Engineer: The target is bacterial 6,7-dimethyl-8-ribityllumazine synthase, with this sequence: MYREINRTQVPQDIAKDFKIAVVYASWHPEIIDKLIEGAKSTAIEANVPEENLQYFQVAGSYEIPQMVECLARSQTYAAIVPLGCVVQGRTNHFDLICNMLSTSLDQIGRKHAVAVSFGIVTAKDMDQAISRADGTKGNKGQEAMNAALSLAVSMKSAQ

The starting design is an 83-residue minibinder: SNVSQSSLTEPERMEVVDGFEEDVEKFFGNASDQQIFAALKDPKIREQFRQEYEKHEQQMREQGYSPQEVAFLRYLYEMLMAQ

Predicted complex (target, then binder):
Amino acid sequence: MYREINRTQVPQDIAKDFKIAVVYASWHPEIIDKLIEGAKSTAIEANVPEENLQYFQVAGSYEIPQMVECLARSQTYAAIVPLGCVVQGRTNHFDLICNMLSTSLDQIGRKHAVAVSFGIVTAKDMDQAISRADGTKGNKGQEAMNAALSLAVSMKSAQ
Amino acid sequence: SNVSQSSLTEPERMEVVDGFEEDVEKFFGNASDQQIFAALKDPKIREQFRQEYEKHEQQMREQGYSPQEVAFLRYLYEMLMAQ
Repeated sequence: MYREINRTQVPQDIAKDFKIAVVYASWHPEIIDKLIEGAKSTAIEANVPEENLQYFQVAGSYEIPQMVECLARSQTYAAIVPLGCVVQGRTNHFDLICNMLSTSLDQIGRKHAVAVSFGIVTAKDMDQAISRADGTKGNKGQEAMNAALSLAVSMKSAQ
Repeated sequence: SNVSQSSLTEPERMEVVDGFEEDVEKFFGNASDQQIFAALKDPKIREQFRQEYEKHEQQMREQGYSPQEVAFLRYLYEMLMAQ
């Protein structure tokens, strides 16, 4: 049974001034395009001006943490939304690689005090990866943007 | 901007990732993620693991892998060691 991603209420007056970086991988464009659209529509629904969304392309999901840290260091963005896709390779350590990616992104967000979400689809095969982006099991890009906006609002309130 | 930040293709990246995962399996066997992270807190184990990836980097250079492929392997090792 699929569950709708619970939308966090984001105060639209606060989000209107947010600048958001979207960092996306080049591989699997059919999936990435759906993640980007999910993220973009979520930001617009939260009253983030479309001109405040800035897009940064990297080659693959493994380059995402390096770009995210570059952007976090600038202190320009209220949030950074990484979007990628990693499909399991030949070995038994797929979960380790996925954990390394998620932990790296969390560490960057904590180190620089910037909201960084996790929009990297991690899947055992392409059918699973597609289902996380095409609406059948939600949209990871929508989820990642919503999480990033909610965290950015909370962090702004704590300052 | 749609400018790529890397010269490696996805197949090239997956080959390096597969080699990294093989190194981890060879060194740690079927240890869980938590067991690997705990083991890497021991300075002796960290140094032994570092020596293993330095050997792998050298083998890649000898086999004609690009500097970008070698740097990507190092990046994966450093990310694991930072846990």

Which part of the target are we discussing?

Analyst: The site includes helical residues around Y62 to Q66 and F94 to Q107, the strand residue V87, and loops at W27 and H28, A59 and G60, and Q88 to H93. Every structure and effect here comes from a computed model, and none is measured.

Engineer: How do R to N at position 13 and F to L at position 20 look for binding?

Analyst: Poor; predicted binding deteriorates. These swaps in the binder's first helix remove a positive charge and an aromatic ring. Neither the start nor this variant settles into a reliable position on the target, so contacts cannot explain the drop. The start remains the incumbent, the design to beat.

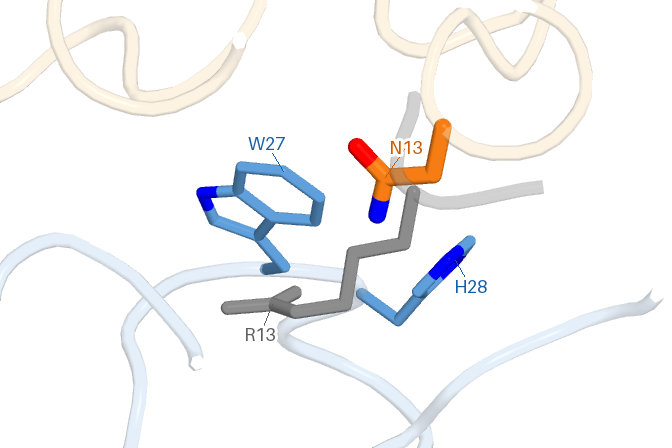
R to N at position 13 near target W27 and H28, with the old binder laid onto the new pose, the old side chain gray, the new one orange and target residues blue. Here and below, any dashes link polar atoms that lie close in one sampled model; the text follows the consensus of the predictions, so the two can differ.

Engineer: What are D to S at position 33 and F to Y at position 49 likely to do to binding?

Analyst: Likely enhance it. The model now places the binder with confidence. S33, in the second helix, rests against target L96 and N99 and hydrogen-bonds to N99, while Y49, in the third, makes no lasting contact. Removing a negative charge near target D95 may help, but the swaps come together, so neither can take the credit. Both carry forward.

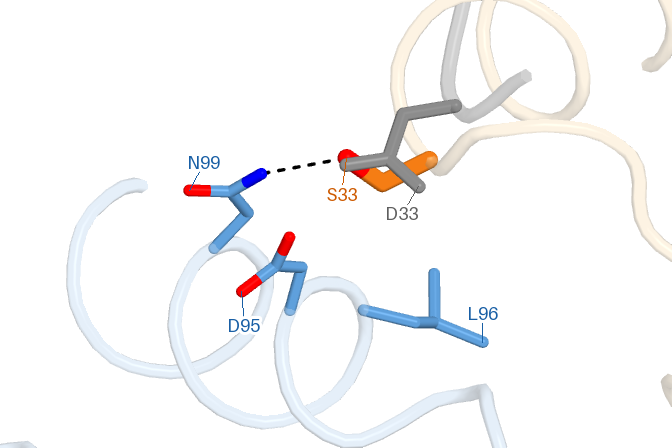
D to S at position 33, with target D95, L96 and N99.

Engineer: Would E to L at position 21 hurt how this binder sticks to the target?

Analyst: No, it should help, according to the prediction. In the first helix, E21 hydrogen-bonds to target T91 and lies against T91, H93 and I97. Leucine gives up the bond, keeps those neighbours and adds L96. This partly greasy patch probably suits a hydrocarbon better than a charge that must shed water. Elsewhere, binder D18 reaches target G89, S33 bonds to target D95, and binder L76 meets target Y62. L21 joins the incumbent.

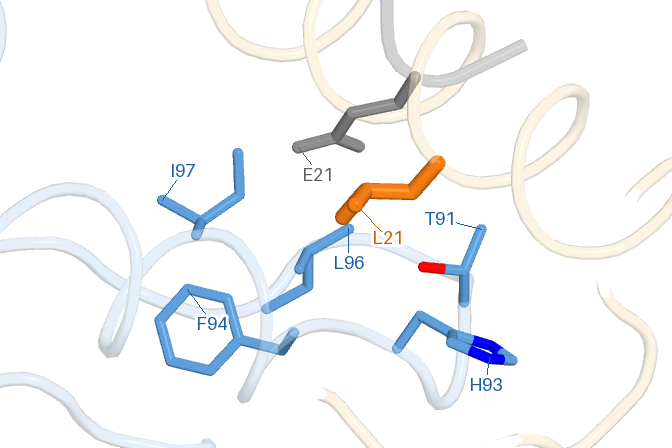
E to L at position 21, with target T91, H93, F94, L96 and I97.

Engineer: How does G to L at position 19 look for binding?

Analyst: Unremarkable, with predicted binding about unchanged. At this first-helix position, glycine only grazes target R90, and leucine does no more. The added bulk seems to find little to cover, so G19 stays.

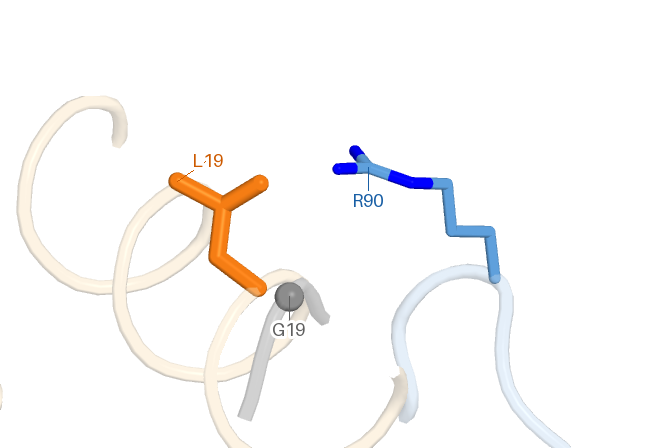
G to L at position 19, with target R90.

Engineer: What are E to M at position 15 and F to I at position 20 likely to do to binding?

Analyst: Likely diminish it. In the first helix, E15 forms a salt bridge with target R90, and F20 sits against target I97 and M100. Neither replacement keeps a stable contact, and binder E10 loses its hydrogen bond to target H28. Isoleucine is hydrophobic too, but may lack the ring's reach. This pair alone cannot tell us which loss matters, and both swaps are dropped.

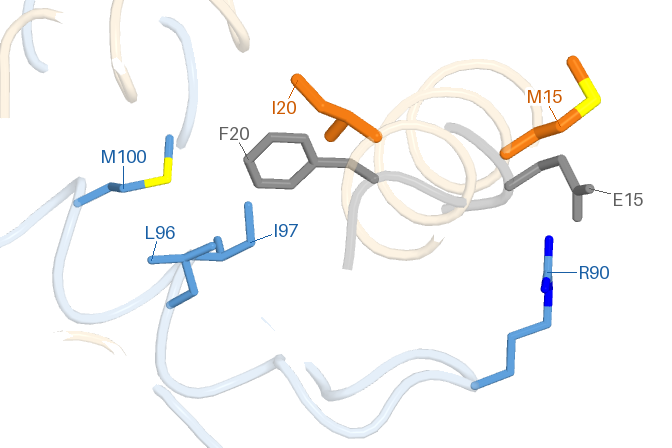
F to I at position 20 and E to M at position 15, with target R90, L96, I97 and M100.

Engineer: Would E to K at position 15, by itself, hurt how this binder sticks?

Analyst: No, likely no real effect. Lysine reverses the charge and loses the bridge to target R90 without finding another partner. That bridge therefore looks dispensable, which points to position 20 as the likelier cause of the previous drop. The incumbent keeps E15.

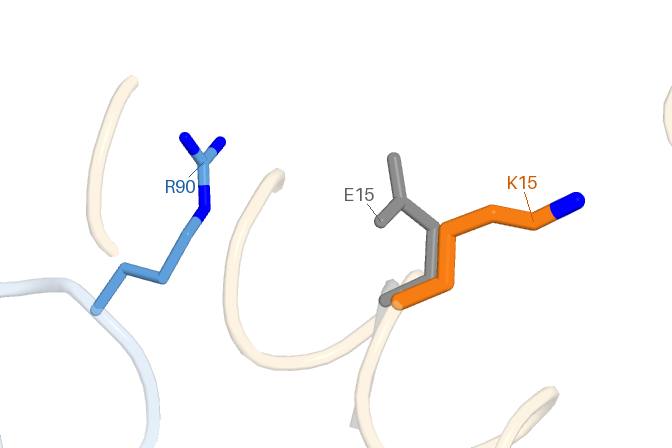
E to K at position 15, with target R90.

Engineer: How do Q to F at position 5 and F to L at position 72 look for binding?

Analyst: Very promising: predicted binding improves greatly. Q5, in the binder's opening loop, only brushes target A59, whereas F5 lies against Y62 and E63. In the fourth helix, L72 touches target Y62 as the phenylalanine does. Binder S6 gains a hydrogen bond to E63, and binder D18 and M79 reach target T91 and S104, respectively. Binder G29 loses a backbone bond to target H93, and S33 leaves L96.

Covering the Y62 ring with more nonpolar surface is a plausible reason for the gain, though the two swaps' shares are unknown. Both enter the incumbent.

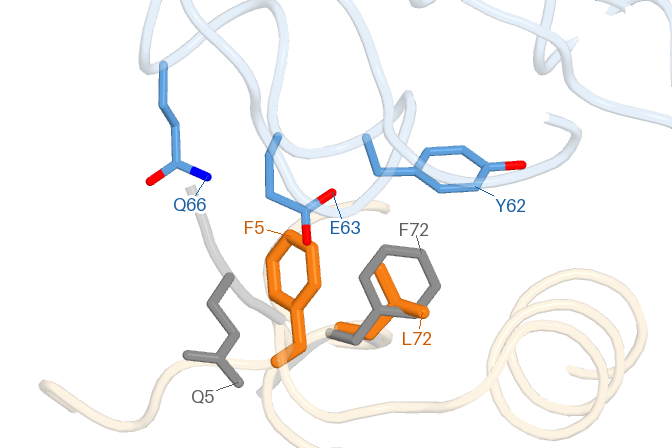
Q to F at position 5 and F to L at position 72, with target Y62, E63 and Q66 and the old binder laid onto the new pose.

Engineer: What are E to D at position 10 and L to H at position 76 likely to do to binding?

Analyst: Likely diminish it sharply. The shorter D10, in the first helix, still touches target W27 but loses the hydrogen bond to H28. H76, in the fourth, still meets target Y62, but puts a polar ring where leucine offers hydrocarbon. The G29 bond returns, while binder D18, Y75 and M79 lose touch with target T91, Q66 and L101, respectively. Lost reach, added polarity or both could be responsible. Neither swap is kept.

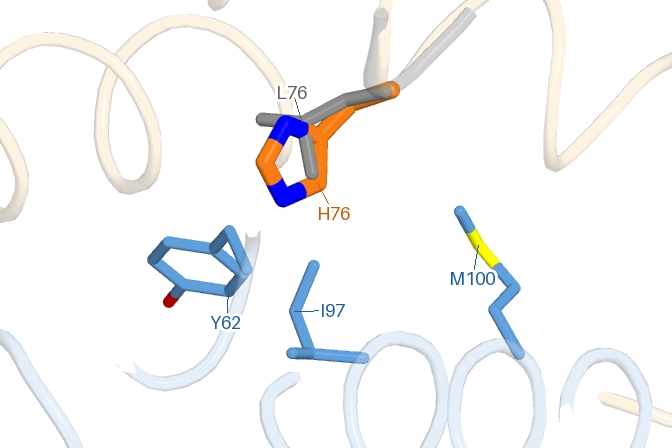
L to H at position 76, with target Y62, I97 and M100.

Engineer: Would L to E at position 21 and S to D at position 33 hurt how this binder sticks?

Analyst: Yes, they're predicted to hurt a great deal. Both restore starting residues. E21 regains its bond to target T91 but loses L96. D33 keeps a bond to target N99, adds one to the L96 backbone and presses against D95 and L96. Binder V24, G29 and L80 also gain contacts, but E15 loses its salt bridge and D18 pulls away from target G89 and T91.

The new hydrogen bonds apparently cannot pay for placing acids beside a greasy patch and target D95. That fits the earlier gain from L21 alone, though the cost of D33 is not isolated. The incumbent stands.

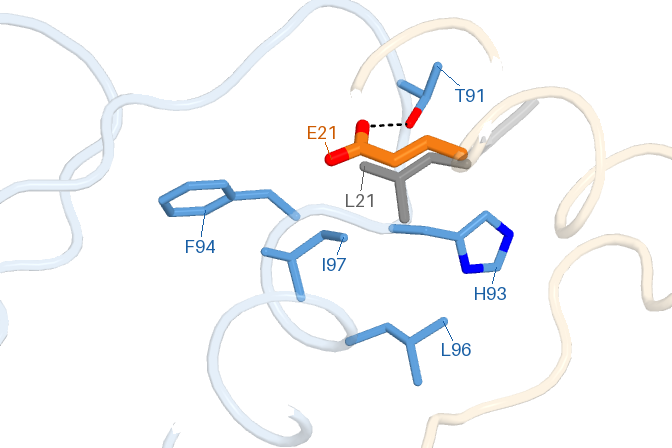
L to E at position 21, with target T91, H93, F94, L96 and I97.

Engineer: How do A to L at position 31 and L to A at position 72 look for binding?

Analyst: Very poor; predicted binding deteriorates steeply. A31, in the loop before the second helix, bonds through its backbone to target H93, which L31 scarcely touches. A72 no longer contacts target Y62, presumably being too short. G29 and S33 gain contacts nearby, but binder E10, D18 and M79 lose their links to target H28, T91 and S104. Either swap could drive the decline, and both are discarded.

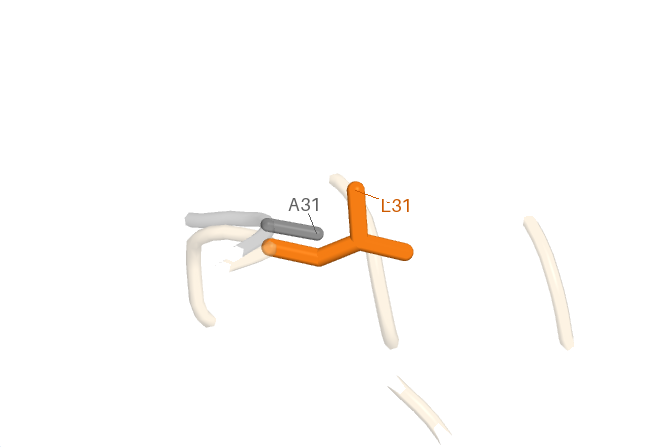
A to L at position 31, with no target residue close enough to be drawn.

Engineer: What's E to M at position 25 likely to do to binding?

Analyst: Likely nothing. Both side chains extend from the first helix to lie against target H93, so that contact appears not to need a charge. E25 stays.

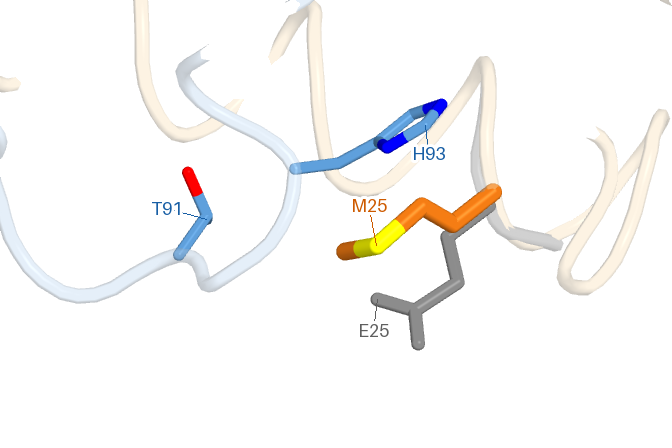
E to M at position 25, with target T91 and H93.

Engineer: Would V to H at position 24 hurt how this binder sticks?

Analyst: Yes, it's predicted to hurt. Valine and histidine both touch target L96 from the first helix, so the contacts alone don't explain it. A larger, polar ring is probably a worse partner for leucine than a compact hydrocarbon. The incumbent keeps V24.

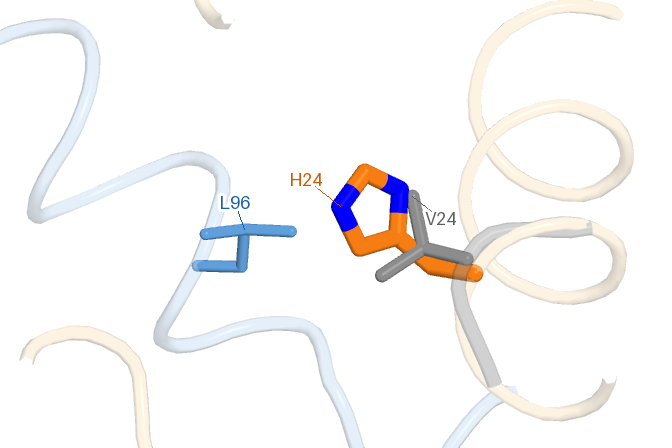
V to H at position 24, with target L96.

Engineer: How does A to V at position 31 look for binding?

Analyst: Unremarkable, with binding expected to stay about level. Valine preserves this loop's backbone bond to target H93. Modest bulk is tolerated here, which casts some suspicion on A72 in the earlier pair, although leucine is larger than valine and does lose the bond. A31 remains.

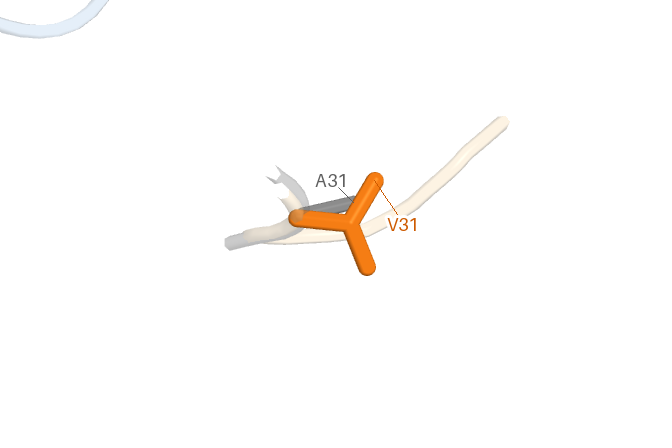
A to V at position 31, with no target residue close enough to be drawn.

Engineer: What's S to N at position 33 likely to do to binding?

Analyst: Likely nothing much. Asparagine trades serine's bond to target N99 for bonds to H93 and D95, and touches L96. Meanwhile, binder A31 loses its bond to H93 and binder F37 leaves target M100. The gains and losses may cancel, and S33 stays.

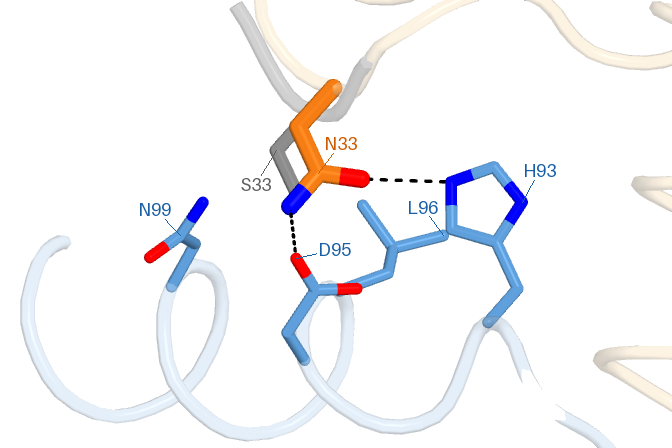
S to N at position 33, with target H93, D95, L96 and N99.

Engineer: Would G to S at position 19 and S to A at position 33 hurt how this binder sticks?

Analyst: No, likely no real effect. S19 skims target R90 just as glycine does. A33 cannot make serine's hydrogen bond, but rests against target L96 and N99, and the G29 bond to H93 returns. The bond to N99 thus seems optional, and being uncharged may matter more at position 33. Neither swap is adopted.

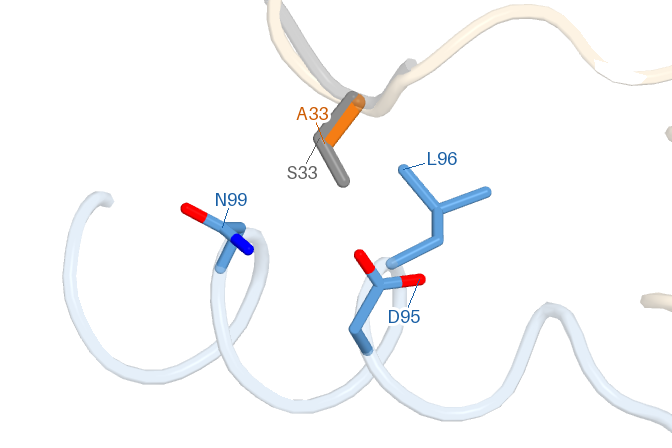
S to A at position 33, with target D95, L96 and N99.

Engineer: Which design comes out best overall?

Analyst: The incumbent carrying F5, L21, S33, Y49 and L72, which has a confident modelled interface and is predicted to bind far better than the start: SNVSFSSLTEPERMEVVDGFLEDVEKFFGNASSQQIFAALKDPKIREQYRQEYEKHEQQMREQGYSPQEVALLRYLYEMLMAQ

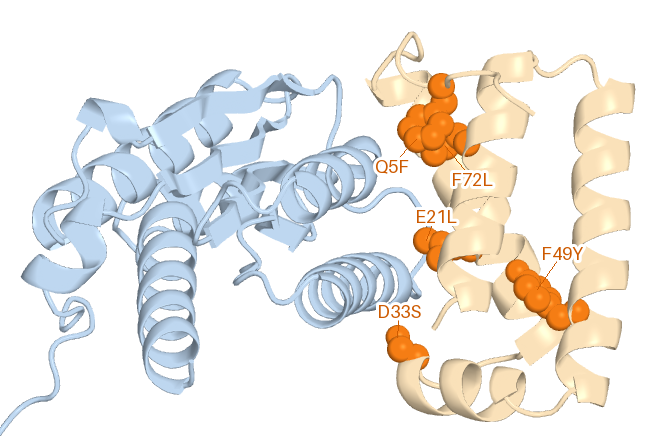
The whole final complex, with the target pale blue, the binder pale orange and the side chains that differ from the start as orange spheres.

Engineer: So what does this target want from a binder?

Analyst: The predictions favor nonpolar cover over two areas. Target Y62 is met by binder F5, V17, L72, Y75 and L76. Target L96, I97 and M100 are covered by F20, L21, V24, F37, M79 and L80. The single swaps support leucine at 21 and valine at 24. Paired swaps suggest aromatic rings at 5 and 20 and leucines at 72 and 76.

Polar contacts surround these areas: binder E10 with target H28, S6 and R13 with E63, and D18 and E22 with R90, though none is tested alone. Position 33 appears to suit a small or modest uncharged residue, while 15, 19 and 25 tolerate the swaps tried.

The predictions argue against an acid at 21 and histidine at 24. Less certainly, they disfavor an acid at 33, histidine at 76, and shorter side chains at 10, 20 or 72.